Side-chain swaps in a minibinder against a PIN domain protein

A phenylalanine, flanked by aliphatic side chains and with acidic residues nearby, marks the binding site on this PIN domain-containing protein from Bacteroidales. The binder is a 73-residue miniprotein that meets the site mainly through its second helix. All structures and binding changes here are computed, not measured in the lab.

Target sequence: MEIIVNDTNIFIDLHSIGLLDCLCELPYEIRTVDFVMAEISEPRQRGEMERLAAAGKIKVESFTPEELMEIVDEHSAVSGNLSIPDCSVCYYARKHGITLLTGDRQLRKYAEAEKLTVRGILFVFDELVAYSVVSSEVAAAKLKELYSINVRLPKSEIQRRIDLWDKAE

Starting binder: QPPMTPAQVAEFKRRFRRRAAFWVEFKKGGGLAKRNARALGGILVKLLAAFSRRASRADYLEVRRVLEDARRQ

Predicted starting complex, target first:
Amino acid sequence: MEIIVNDTNIFIDLHSIGLLDCLCELPYEIRTVDFVMAEISEPRQRGEMERLAAAGKIKVESFTPEELMEIVDEHSAVSGNLSIPDCSVCYYARKHGITLLTGDRQLRKYAEAEKLTVRGILFVFDELVAYSVVSSEVAAAKLKELYSINVRLPKSEIQRRIDLWDKAE
Amino acid sequence: QPPMTPAQVAEFKRRFRRRAAFWVEFKKGGGLAKRNARALGGILVKLLAAFSRRASRADYLEVRRVLEDARRQ
């Protein structure tokens, strides 16, 4: 079973389109860090995240005092616009040699420069279809919904998937 | 856990003061700075708790005052 560590934006986006439970049906161990959990303040989103953590479907990791200082030091040294929570997720992914799941362009750029494997929300959609967690029709509809609320996503890659999945009927 | 040496205490105090100053600056901002303020505040509380288990009462109170002063700003 492959292990993936997620940042805040992935959870929020999936929750907004009703796919958060579907993420947890993939054959991955889904991890995150307490800094990410702390960023999820909207009561419904937090309640759902806490439910999934209590059910053991998302593992929430914490850091030792020594690790916390390393994360802060890395944040202080990083050029660019990364937050301390971003640095914590990157630190965790690097330390454990696992894939980072993020929708943040700045974090992706930094993590790829650190030679980490980075995946975005379109990878999640591709996997949900590939493992038949959702049908192609549902995936296309949900991707259209996501794009309507997050226009920063790569338009051509979104349209290609919608076209493919609308025809796979 | 073993008590901290005087050198370890001095280094901890120096790093803690630097991070508390950053925390004050983050609280003045919005957006990304606000996220950093929340994160750093939580870190400082955890560090003070860990320090209290390895330091004298006098050293603990000194560092706790740094945290309280930063919180008020």

Each design makes one swap in the template, the best binder so far.

1. Q: Swapping asparagine 36 to serine leaves predicted binding about equal. True or false? A: False; predicted binding is far worse. From helix 2, Asn36 hydrogen-bonds to the target's His75 and Ile84 backbone and rests against Ile84. Serine may be a poor substitute for the longer amide, but the variant has no reliable pose to confirm this.

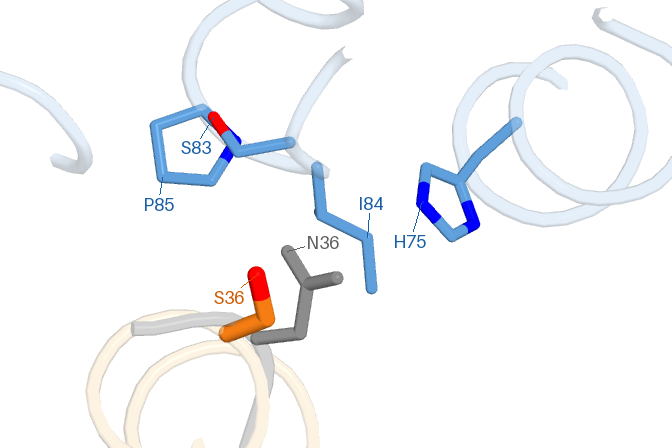
Asparagine 36 (gray) to serine (orange), overlaid on the template's pose, with target His75, Ser83, Ile84 and Pro85 in blue. Each close-up shows one of several predicted models, with close polar atoms joined by dashes; the text follows the consensus of the predictions, so the two can differ.

2. Q: How would alanine 50 to proline change the interaction? A: It is predicted to weaken it greatly. Ala50, on helix 2, lies against target Pro65, and the variant cannot be placed with confidence. Proline lacks a backbone amide hydrogen, so it probably distorts the helix.

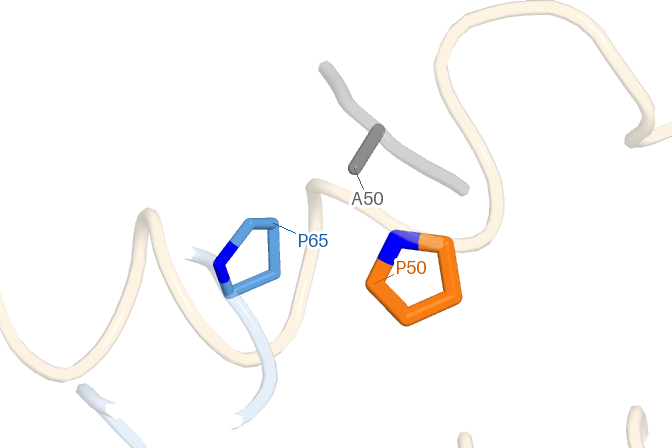
Alanine 50 to proline, overlaid on the template's pose beside target Pro65.

3. Q: What is the impact of arginine 15 to serine on binding strength? A: Predicted strength increases, and this design becomes the template. Arg15, on helix 1, touches target Met69 and forms a salt bridge with Asp73, whereas serine makes no lasting contact. Lost contacts do not explain a gain, though the binder's Arg19 also pairs with Asp73 and may make a second arginine dispensable.

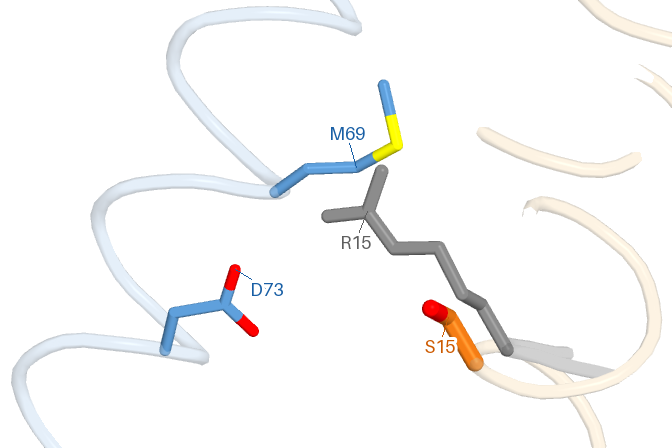
Arginine 15 to serine, with target Met69 and Asp73.

4. Q: Is isoleucine 43 to glutamine favourable or unfavourable for binding? A: Strongly unfavourable, by prediction. Ile43, on helix 2, nestles against the target's Phe35, Leu68 and Val72, while the variant finds no convincing pose. That hydrophobic patch probably cannot repay a polar amide for the water it gives up.

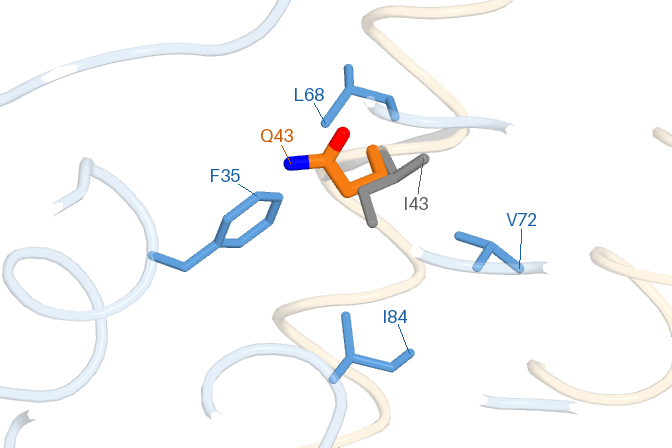
Isoleucine 43 to glutamine, overlaid on the template's pose among target Phe35, Leu68, Val72 and Ile84.

5. Q: Is binding preserved, improved or reduced after swapping asparagine 36 to aspartate? A: Predicted binding is reduced. In this template Asn36 touches target Ile84 and bonds to its backbone. Aspartate keeps both contacts, bonds to His75 and touches Ser83. Elsewhere, binder Arg19 loses a bond to the target's Met69 backbone, while binder Arg35 gains packing with Ser83 and a salt bridge with Asp86. These contacts leave the decline unexplained; a negative charge may be costly near an acidic surface.

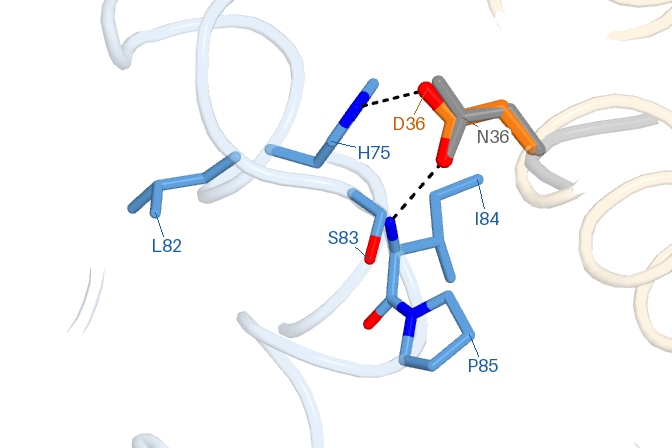
Asparagine 36 to aspartate, with target His75, Ser83 and Ile84.

6. Q: The arginine 35 to tyrosine variant and the template bind about equally. True or false? A: False; the variant is predicted to bind far worse. Arg35, on helix 2, forms a salt bridge with target Glu39. Tyrosine hydrogen-bonds to Glu39 and leans on it, Ser83 and Pro85, but neutral contacts apparently cannot replace the charge pairing.

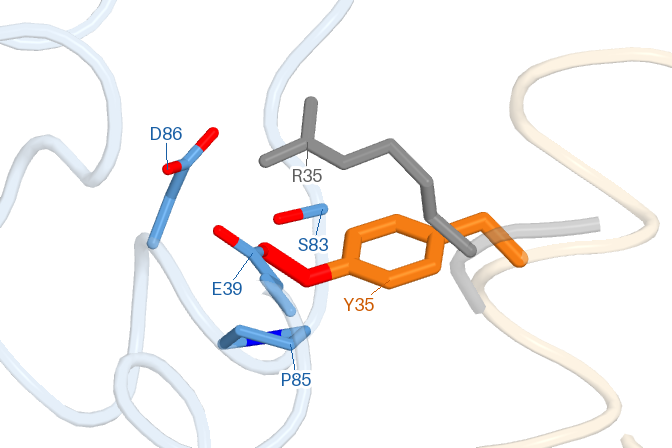
Arginine 35 to tyrosine, with target Glu39, Ser83, Pro85 and Asp86.

7. Q: How would leucine 32 to tyrosine change the interaction? A: It would sharply weaken the modelled interaction. Leu32, on helix 2, sits against Asn81 and Ser83 in a target loop. Tyrosine keeps both, touches Leu82 and bonds to its backbone. The contacts do not account for the loss, though the rigid ring may suit the loop less well.

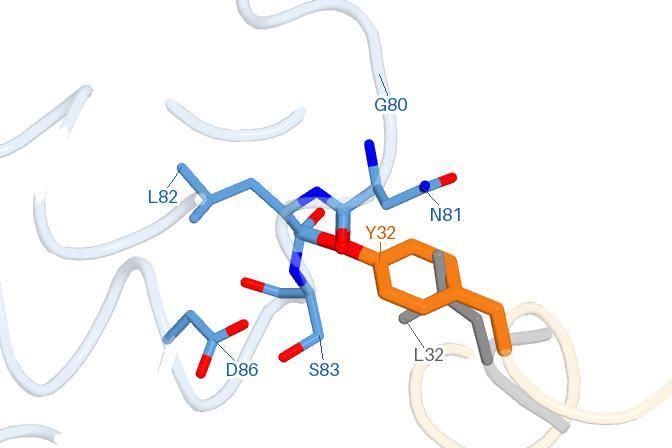
Leucine 32 to tyrosine, with target Asn81, Leu82 and Ser83.

8. Q: What is the impact of asparagine 36 to serine now that the template carries Ser15? A: Computed binding strength again falls steeply. Serine retains asparagine's packing and backbone bond with target Ile84 and adds a bond to His75, while binder Leu32 loses touch with target Ser83. The shorter side chain may reach its partners only by shifting its neighbours.

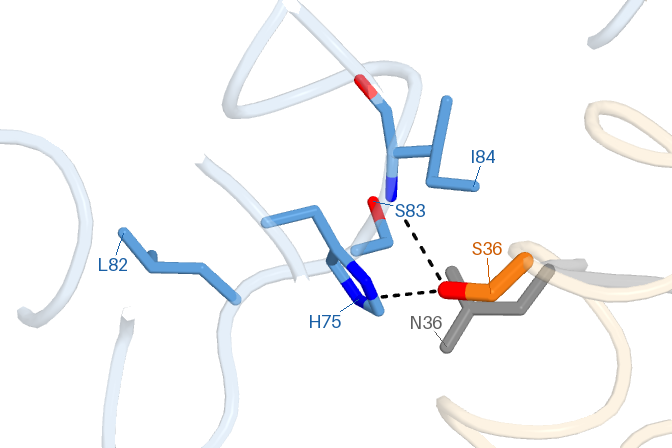
Asparagine 36 to serine, with target His75, Leu82, Ser83 and Ile84.

9. Q: Is leucine 40 to isoleucine favourable or unfavourable? A: It is predicted to be very unfavourable. Leu40, on helix 2, rests on target Val72, and the variant yields no dependable pose. The two side chains are hydrophobic isomers, so shape is the likely cause: isoleucine branches closer to the backbone.

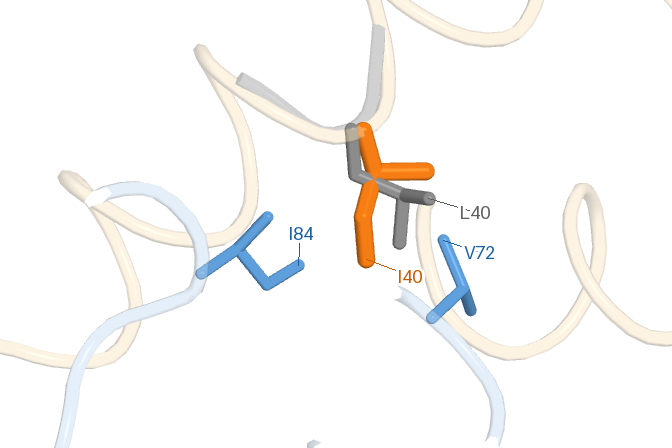
Leucine 40 to isoleucine, with target Val72 and Ile84.

10. Q: Is binding preserved, improved or reduced after swapping isoleucine 43 to valine? A: Predicted binding is improved, and Val43 joins Ser15 in the template. Valine meets the same target residues, Phe35, Leu68 and Val72, while binder Arg19 loses its bond to the target's Met69 backbone. No new contact explains the gain. Perhaps a smaller side chain fits more easily, provided it stays nonpolar, unlike glutamine.

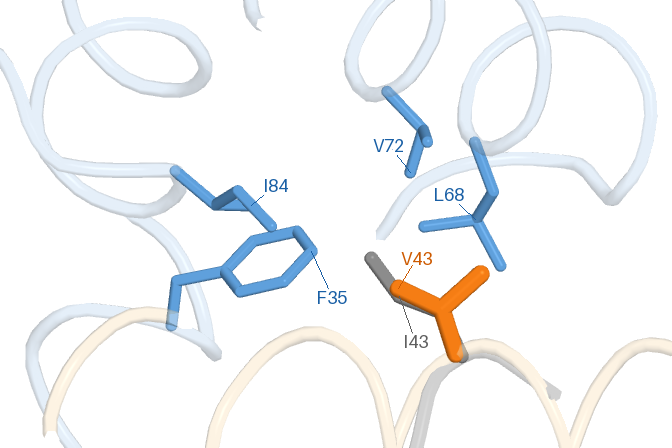
Isoleucine 43 to valine, with target Phe35, Leu68, Val72 and Ile84.

11. Q: The lysine 46 to tyrosine variant binds about as well as the template. True or false? A: False; it is expected to bind much worse. Lys46, on helix 2, lies along target Leu68 and forms a salt bridge with Asp34. The variant has no trustworthy pose, plausibly because tyrosine offers neither the flexible stem nor the charged tip.

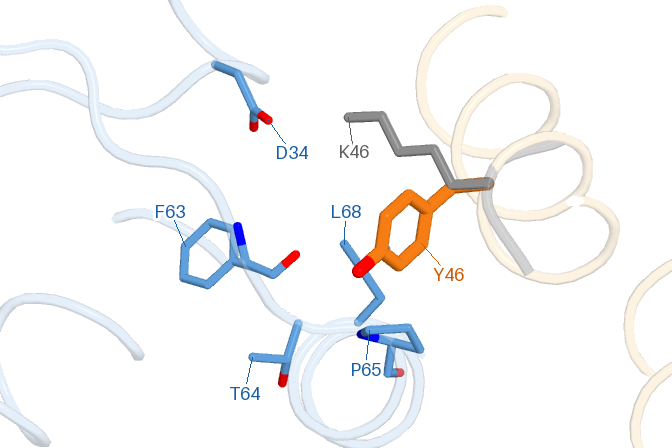
Lysine 46 to tyrosine, overlaid on the template's pose near target Asp34, Pro65 and Leu68.

12. Q: How would alanine 50 to glycine change the interaction? A: It would greatly weaken predicted binding. Alanine's methyl group touches target Pro65, and glycine keeps no consistent contact. Glycine, like proline, is also a poor helix former, so both swaps may unsettle helix 2.

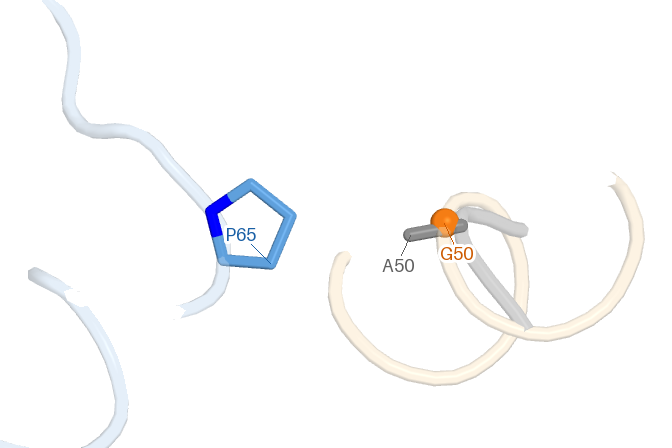
Alanine 50 to glycine, with target Pro65.

13. Q: What is the impact of phenylalanine 26 to histidine on binding strength? A: Modelled strength drops sharply. Phe26, on helix 1, presses against target His75, which histidine only grazes. Binder Asn36 gains packing with target His75 and Ser83, but binder Arg35 loses its bond to Ser83. The larger, less polar ring probably covers His75 better.

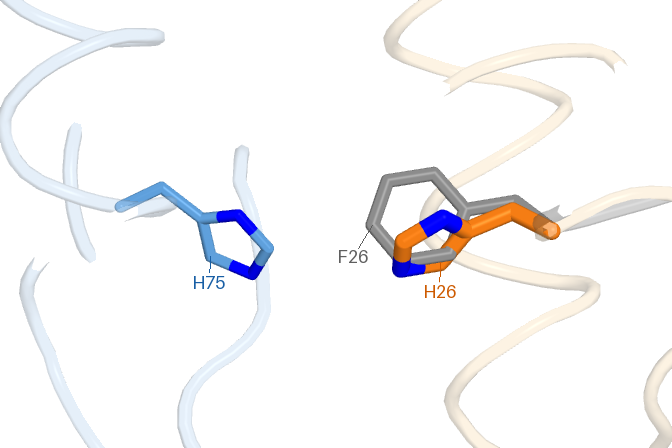
Phenylalanine 26 to histidine, with target His75.

14. Q: Is phenylalanine 22 to arginine favourable or unfavourable? A: Favourable for predicted binding, so Arg22 enters the template. Phe22, on helix 1, hardly reaches target Ser76. Arginine settles against Ser76 and hydrogen-bonds to His75, while binder Asn36 gives up its own bond to that histidine. A long hydrogen-bond donor seems to suit this polar spot better than a phenyl ring.

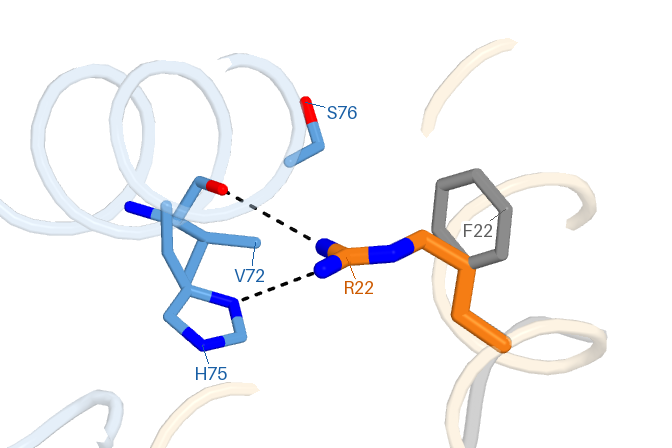
Phenylalanine 22 to arginine, with target Val72, His75 and Ser76.

15. Q: Is binding preserved, improved or reduced after swapping leucine 47 to valine? A: Predicted binding is roughly preserved, and the template keeps Leu47. Both side chains reach from helix 2 to target Pro65 and Met69, which suggests some latitude in hydrophobic shape here.

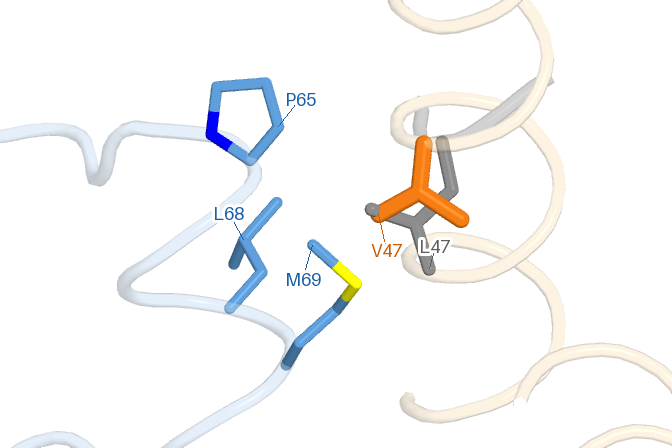
Leucine 47 to valine, with target Pro65, Leu68 and Met69.

16. Q: The alanine 50 to tryptophan variant and the template bind about equally. True or false? A: True, by prediction, and Ala50 stays. Tryptophan keeps the contact with target Pro65 and adds Met69 without clear benefit. The position evidently has room for bulk, consistent with proline and glycine suffering from their effects on the backbone.

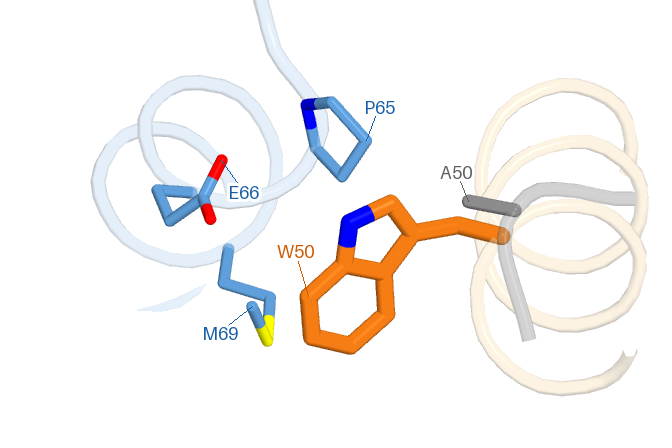
Alanine 50 to tryptophan, with target Pro65, Glu66 and Met69.

The best binder is design 14, which combines arginine 15 to serine, isoleucine 43 to valine and phenylalanine 22 to arginine. It is predicted to bind far better than the start, with a confidently modelled interface.

Final binder: QPPMTPAQVAEFKRSFRRRAARWVEFKKGGGLAKRNARALGGVLVKLLAAFSRRASRADYLEVRRVLEDARRQ

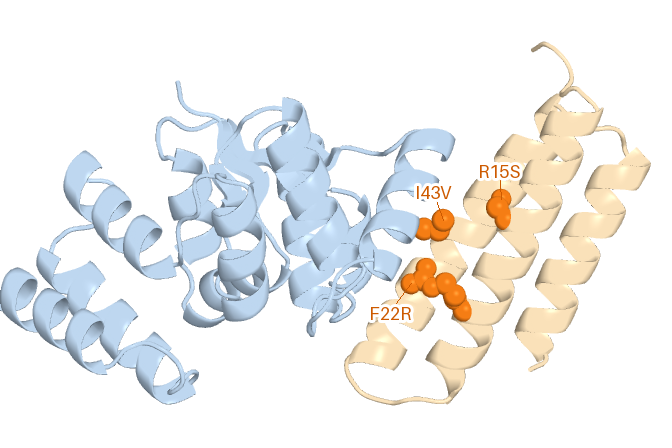
The final complex, with the target pale blue, the binder pale orange and the side chains that differ from the start as orange spheres.

The predictions favour a hydrophobic face on binder helix 2: valine at 43 against target Phe35, Leu68 and Val72, leucine at 40, leucine or valine at 47, and a helix-compatible residue such as alanine at 50. Around that face they favour the binder's Leu32 and Asn36 along target Asn81 to Ile84, and positive charges at 35 and 46 for target Glu39 and Asp34. On helix 1, they prefer Arg22 and Phe26 beside target His75, and serine over arginine at 15. Binder Arg19 and Ala39 also make contacts but are untested. The swaps they disfavour are glutamine at 43, isoleucine at 40, serine or aspartate at 36, histidine at 26, proline or glycine at 50, and tyrosine at 32, 35 or 46, even where these add contacts.